# Reshaping a minibinder against a Panacea domain protein

The starting design is a 63-residue minibinder that lays two helices against a Panacea domain-containing protein from Acinetobacter baumannii.

Target sequence: MNKKISAMDVANYIVWYVNNNFVDNLTLTPLKLQKVLYYVHAEYLARNNGKPLFNENVEKWQYGPVVRNVYFEFKIHGTDHIQFPHSILKVTESTDGIPSFEMIEFNEDVIESCPDTASLIKDVVDKLIEVPAFDLVEKTHQEPMWADDKVRILSGERGLVYDNAEITKYFQSNKII

Starting binder: MSEKKKLIIEKLKILLDYYSDGSSSSDDDDDDDFSPSASNPSSSSSTKRYLYLIKEALRFLQQ

Backbone model:
Amino acid sequence: MNKKISAMDVANYIVWYVNNNFVDNLTLTPLKLQKVLYYVHAEYLARNNGKPLFNENVEKWQYGPVVRNVYFEFKIHGTDHIQFPHSILKVTESTDGIPSFEMIEFNEDVIESCPDTASLIKDVVDKLIEVPAFDLVEKTHQEPMWADDKVRILSGERGLVYDNAEITKYFQSNKII
Amino acid sequence: MSEKKKLIIEKLKILLDYYSDGSSSSDDDDDDDFSPSASNPSSSSSTKRYLYLIKEALRFLQQ
Repeated sequence: MNKKISAMDVANYIVWYVNNNFVDNLTLTPLKLQKVLYYVHAEYLARNNGKPLFNENVEKWQYGPVVRNVYFEFKIHGTDHIQFPHSILKVTESTDGIPSFEMIEFNEDVIESCPDTASLIKDVVDKLIEVPAFDLVEKTHQEPMWADDKVRILSGERGLVYDNAEITKYFQSNKII
Repeated sequence: MSEKKKLIIEKLKILLDYYSDGSSSSDDDDDDDFSPSASNPSSSSSTKRYLYLIKEALRFLQQ
């Protein structure tokens, strides 16, 4: 269990799983992807006593929890269904000081090599995928981690981040699945 | 332009948008978005280096 899983790895896996296992009248929009991604993160925290699946922060936005880099990657889809995982560009600096690029294609084995993690993601997706995106937003708004900061969020305060310890404590007592 | 090059350019624009959004480099603030808040965490200089690298990569690829 030493391989680091990113929020993008999880988001892409959700996209892949939905499109390969659910058909007809199912819409995975960028908004719904963010909510499902959050509940995967929250379920993992609850099952693992506060150890996170990915290290990216979850931010408190008007429409609930958002992982910021995942937002920028998928927002091009607007309110449309996301049909395919996205490749990930890695930019590094070579020893010459010249940019080097690596395009990393989606590989489900990044997640599937961790069977407990794969099972957890599928369980959360199976539970939530038919819930309309707006109802998931409302669900997040009713949880204290968001609700206690509502005035600050709606006033436009930036940089509000979920505390993984609070998420863990809440969902250990308030099961997602 | 090759399809791979086009995709790399689009991904670099996403990264630019991501890193620039946190710094709010234009719009309603003029020139003072280079505020000292970025100077406290030493990661602000590495973020600026990475942003520079993204911008240089775009310049080279789009010439």

Helix 1 supplies most of the contacts. Its L7 and L12 meet a hydrophobic patch formed by target strand residues L89, F101 and M103, while its K11 pairs with target E73. Further along, binder I14, D17 and Y18 gather around target F72, and binder D21 forms salt bridges with target R68 and R158. Helix 2 covers target V91, P99 and F101, and its R49 pairs with target E93.

Nothing here is measured: the structures are predicted, and each change in binding reflects how a prediction model rates that variant's interface.

## G22V and A57G

Binder G22, in helix 1, grazes target R158, while A57, in helix 2, rests against target P99 and F101. With both substituted, the modelled interface improves, and the pair is carried forward.

V22 now brushes target R68, G57 keeps only light contact, and binder E56 settles against target P99. Losing the methyl group may let helix 2 sit differently, but neither substitution can be credited alone.

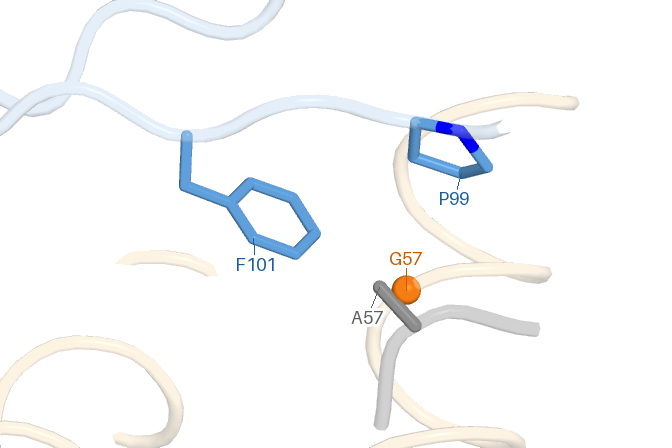
A57G beside target P99 and F101, with the old side chain gray, the new one orange and target residues blue. Each close-up shows one of several predicted models, with close polar atoms joined by dashes; the description keeps to bonds found in a majority of the models.

## E10S

Binder E10 makes only glancing contact with target I76. Serine leaves predicted affinity about the same and is not kept. It has no lasting target contact, suggesting that the glutamate's touch contributes little.

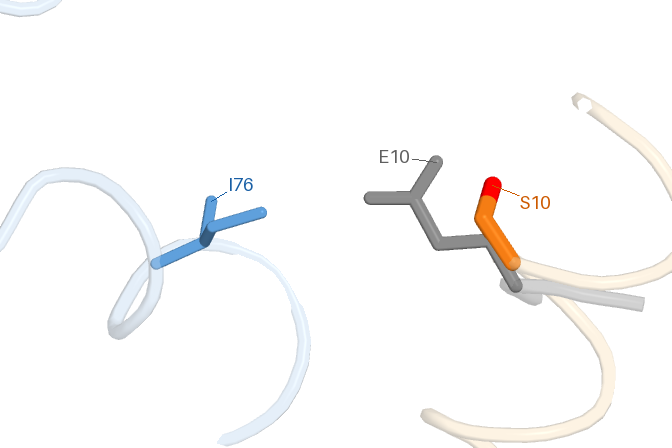
E10S near target I76.

## S25D

S25, in the binder's first helix, has no regular partner on the target. Predicted affinity is higher with aspartate, which joins the best design so far.

D25 forms salt bridges with target R68 and R158, and the pose shifts. Binder D21 gains a backbone hydrogen bond with target R68, and binder Y50 bonds to the backbone of target V91. Pairing with the arginines apparently outweighs both the nearby negative charge of target E59 and the loss of a salt bridge between binder D17 and target K75.

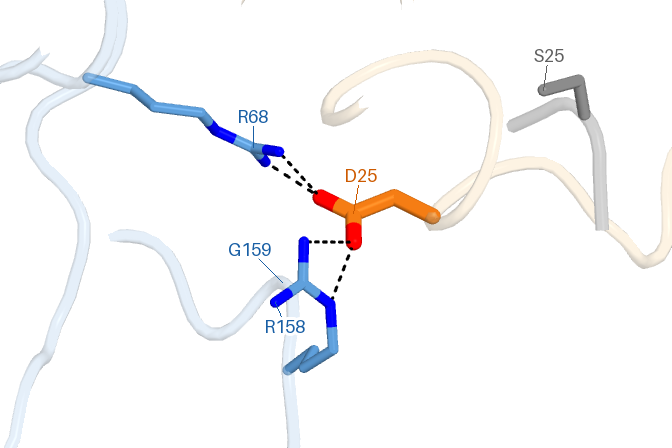
S25D with target R68, R158 and G159, the old binder overlaid on the new pose.

## I8Q

Binder I8 nestles against target L89 and F101. With glutamine there, the modelled interface deteriorates sharply, and the binder can no longer be placed reliably. A polar amide is probably costly on this greasy patch, where neither side chain can replace its hydrogen bonds to water. I8 stays.

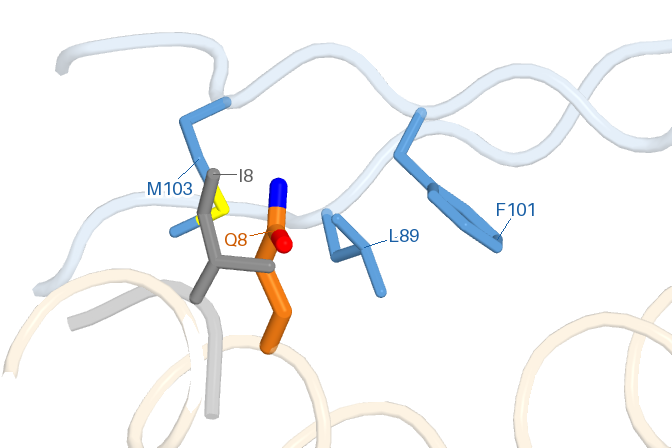
I8Q among target L89, F101 and M103.

## I8L and L61S

This variant changes binder I8, against target L89 and F101, along with L61, which sits by target F101 near the end of helix 2. Predicted affinity is lower, so both are dropped.

L8 keeps the same partners, but S61 makes no stable contact, and binder Y50 loses its packing against target V91. Reduced hydrophobic cover is a plausible cause, though the variant does not separate the two substitutions.

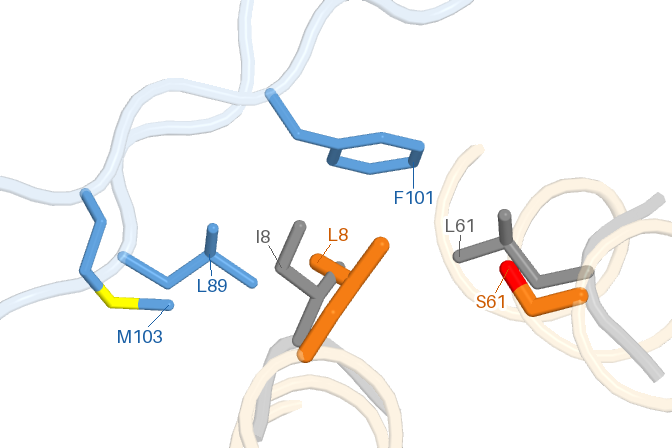
I8L and L61S with target L89, F101 and M103.

## Y50M

Binder Y50, in helix 2, leans on target V91 and hydrogen bonds to its backbone. The modelled interface improves with methionine, and this becomes the best design so far.

M50 retains the packing and gives up the hydrogen bond. A flexible, nonpolar chain may fit this strand surface better than a rigid ring, although the contacts alone do not explain the gain.

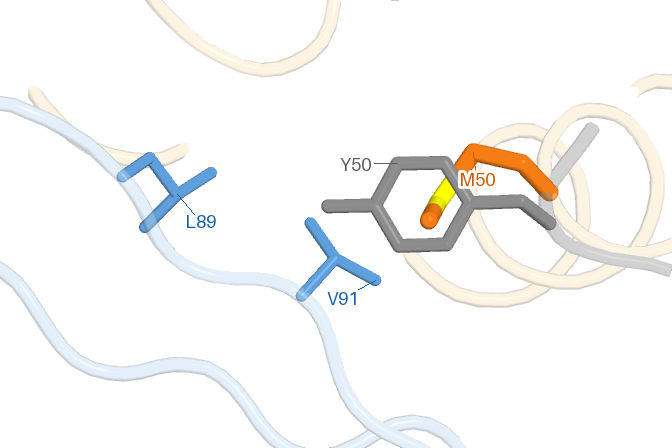
Y50M beside target L89 and V91.

## L15Q

Binder L15 lies against target L89. Swapping in glutamine makes no appreciable difference to predicted affinity, and leucine remains. Q15 hydrogen bonds to the backbone of target L89, which may repay the lost hydrophobic contact. A polar group is easier to accommodate when it finds a partner.

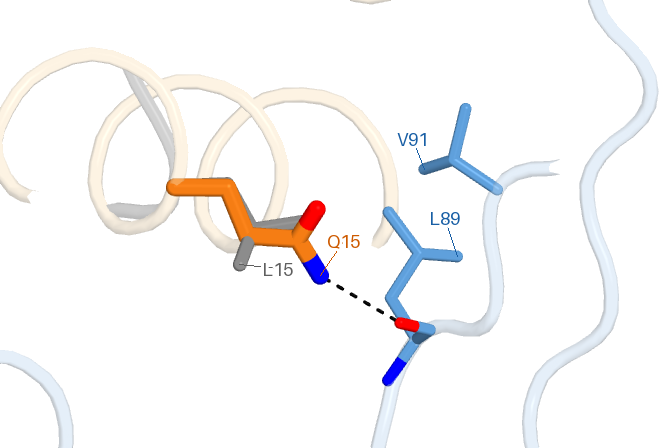
L15Q near target L89 and V91.

## I14Y

In the middle of helix 1, binder I14 presses against target F72. Predicted affinity is much lower with tyrosine, which is discarded.

Y14 contacts target I76 instead, and binder D25 comes close to the similarly charged target E59. The larger ring probably cannot fit the space that isoleucine fills beside the target's phenylalanine.

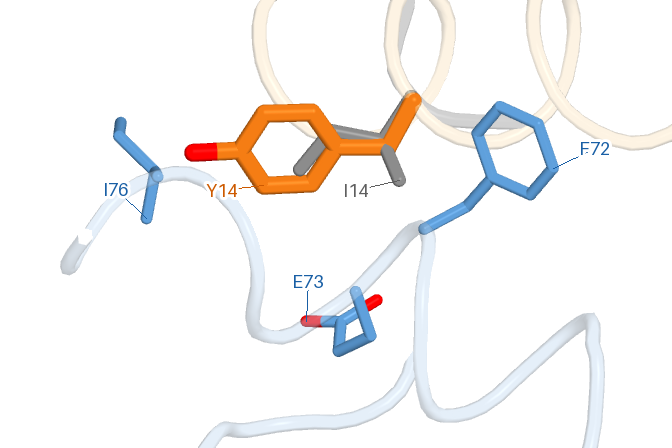
I14Y with target F72, E73 and I76.

## K11I

Binder K11 forms a salt bridge with target E73, hydrogen bonds to the backbone of target S87, and lies along target L89 and M103. On changing it to isoleucine, the modelled interface deteriorates severely, leaving no dependable binding arrangement.

Lysine, which stays, likely suits this site because it combines a long hydrocarbon stem with a charged tip. Isoleucine can supply neither polar interaction.

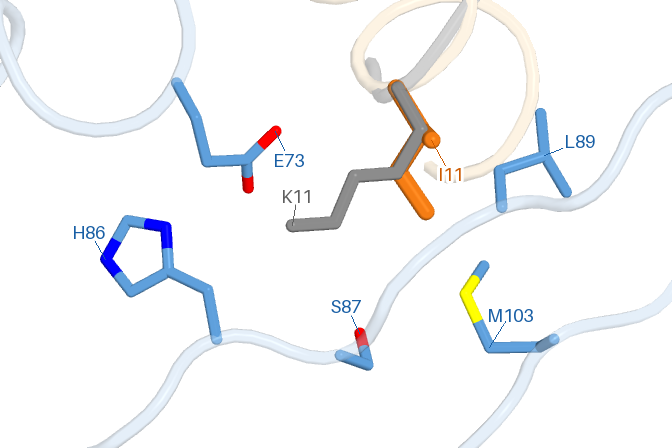
K11I overlaid on the earlier design's pose, with target E73, H86, S87, L89 and M103.

## I14M and D21M

Binder I14 and D21 both touch target F72, and D21 also holds target R68 and R158 through salt bridges. Two methionines give far lower predicted affinity and are not kept.

M14 reaches target F72 and E73. M21 rests against target R68 and F72, without the salt bridges or the backbone hydrogen bond. Elsewhere, binder I8 loses target L89, and binder V22 loses target R68. The missing charge is a reasonable suspect, but either substitution could contribute.

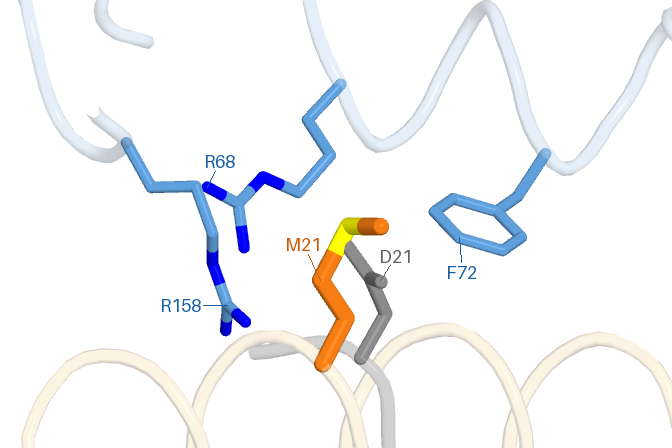
D21M beside target R68, F72 and R158.

## S39D

S39 sits in the loop between the binder's helices, with no sustained target contact. The modelled interface is effectively unchanged by aspartate, so serine stays. Binder D25 gains some packing against target R158, but D39 itself finds no partner, which probably explains the lack of effect.

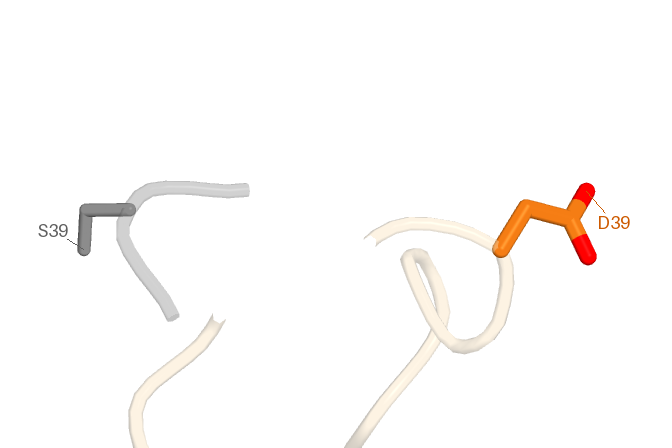
S39D, with the old binder overlaid on the new pose and no target residue near enough to draw.

## Y18D

Binder Y18 spreads across R68, N69 and F72 on the target's helix. Aspartate sends predicted affinity far lower, and the binder's placement becomes uncertain. Even with an arginine nearby, a short carboxylate apparently cannot replace the broad surface of an aromatic ring. Y18 is retained.

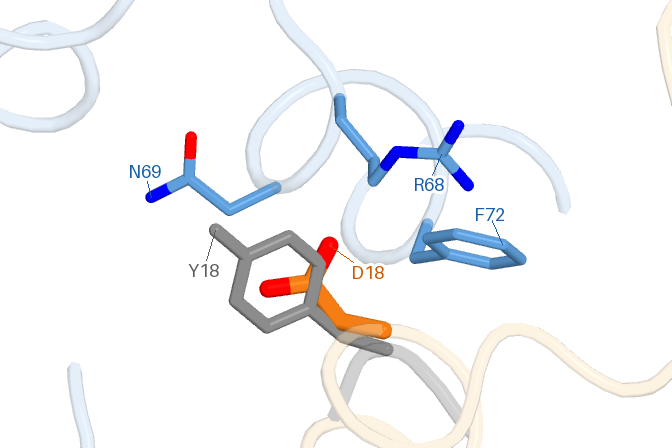
Y18D with target R68, N69 and F72.

## P41L and L61V

Binder P41 is a loop residue without a consistent partner, and binder L61 only skims target F101. Predicted affinity holds level when both change, and neither substitution is adopted.

L41 remains unengaged, V61 still skims target F101, and binder I8 loses its packing against target L89. A smaller hydrophobic residue seems adequate at position 61.

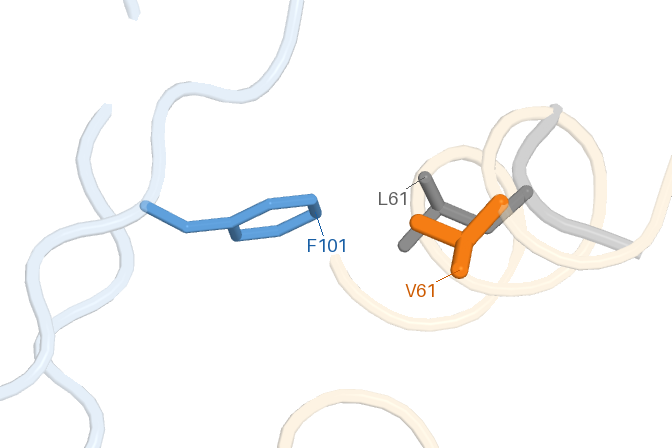
L61V near target F101.

## L61Y

Here binder L61, at the fringe of target F101, becomes tyrosine. The modelled interface is about as good as before, so leucine stays. Y61 makes fuller contact with that target ring, suggesting that extra packing at this edge adds little.

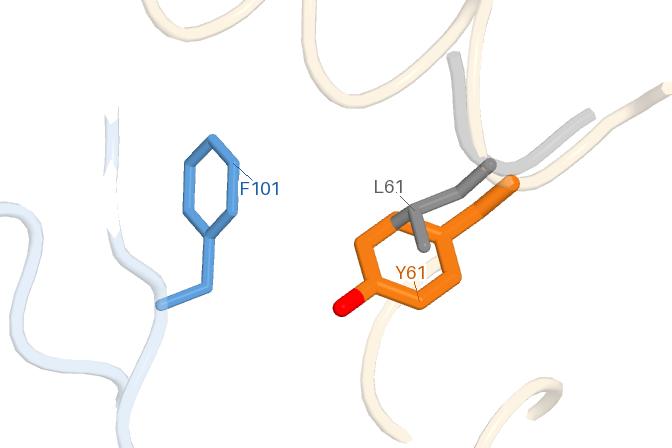
L61Y beside target F101.

## S24R and S39D

Binder S24 lightly touches target R158, while binder S39 lies free in the loop. Together, the substitutions leave predicted affinity essentially where it was and are set aside.

R24 brings a positive charge close to target R158, and D39 remains unpaired. The flexible arginine may be exposed enough for water to soften the repulsion.

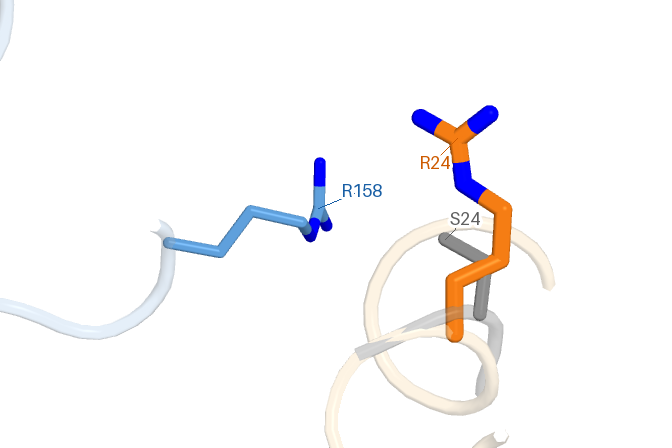
S24R near target R158.

## I8L and E56L

Binder I8 contacts target L89 and F101, and binder E56 rests on target P99. With leucine at both positions, the modelled interface holds steady, and the best design so far stands.

Each leucine keeps its predecessor's partners. This apparent tolerance of I8L points toward L61S as the cause of the earlier decline, without proving it.

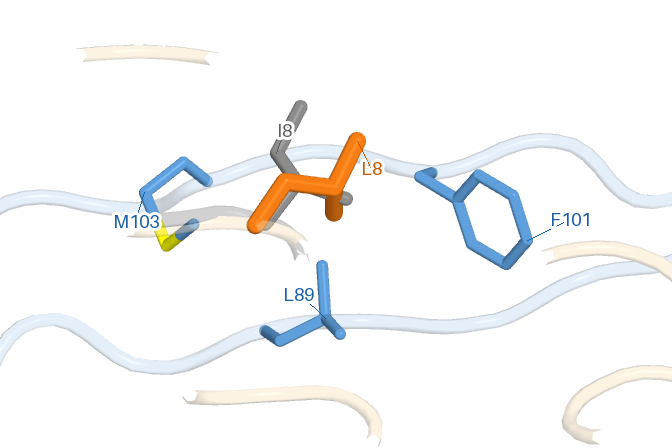
I8L among target L89, F101 and M103.

## L7F and S39D

This variant combines the loop substitution with a change at binder L7, which lies against target M103. There is no real change in predicted affinity, and neither is carried forward.

F7 touches target S87 as well as M103, binder D25 gains packing against target R158, and D39 stays unengaged. The added contacts may be too peripheral to matter.

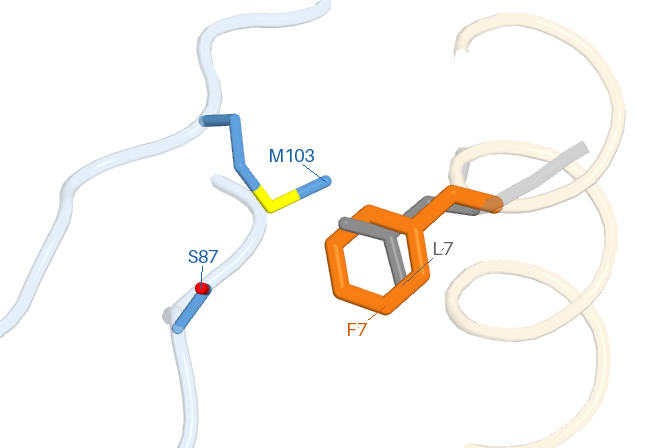
L7F with target S87 and M103.

## D25P

Binder D25 pairs with target R68 and R158. The modelled interface deteriorates with proline, so aspartate remains.

P25 has no lasting target contact, and binder D21 loses its backbone hydrogen bond with target R68. Like the original serine, proline lacks the charge that seems useful here, and it may also disturb the helix.

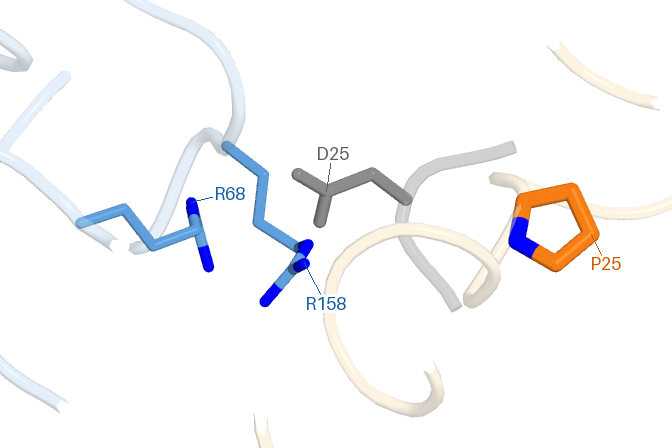
D25P beside target R68 and R158.

## L53I

Binder L53, in helix 2, covers target V91, E93 and P99. Isoleucine gives comparable predicted affinity and is not adopted. I53 trades target V91 for F101, while binder E56 loses target P99, so the gains and losses may roughly cancel.

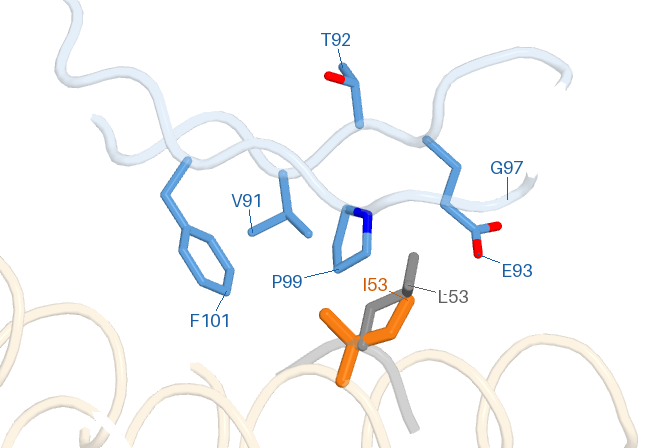
L53I with target V91, T92, E93, G97, P99 and F101.

## The resulting design

The best design overall carries G22V, S25D, Y50M and A57G. Its interface is confidently modelled, and its predicted affinity is much higher than that of the starting design.

Final binder: MSEKKKLIIEKLKILLDYYSDVSSDSDDDDDDDFSPSASNPSSSSSTKRMLYLIKEGLRFLQQ

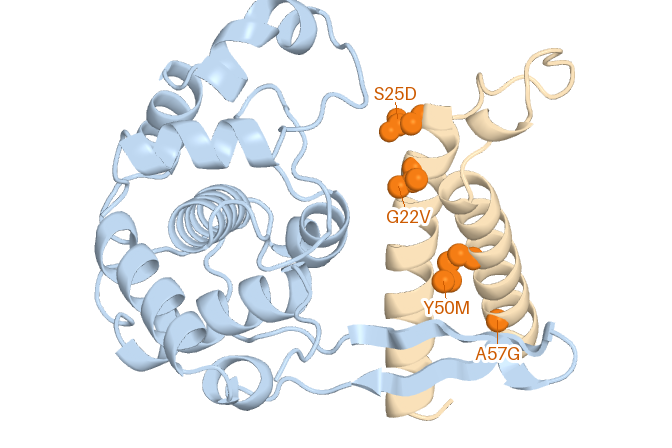
The final complex, with the target pale blue, the binder pale orange and side chains that differ from the start as orange spheres.

## What this target wants from a binder

The predictions favor a first helix that matches several kinds of surface in turn. Binder position 8 suits isoleucine or leucine against target L89 and F101. Position 11 favors lysine, reaching target E73 and the S87 backbone. Around target F72, the preferred binder residues are isoleucine at 14 and tyrosine at 18. Target R68 and R158 favor acidic partners, clearly at binder position 25 and probably at 21.

On helix 2, the predictions favor methionine over tyrosine at 50 and accept either leucine or isoleucine at 53. Position 61 tolerates hydrophobic side chains of several sizes.

The changes to avoid, on these predictions, are a polar residue at binder position 8, a bulky ring at 14, a small acid at 18, and removal of the charges that pair with the target. Substitutions in the loop and extra bulk at the edges bring no evident gain in predicted affinity.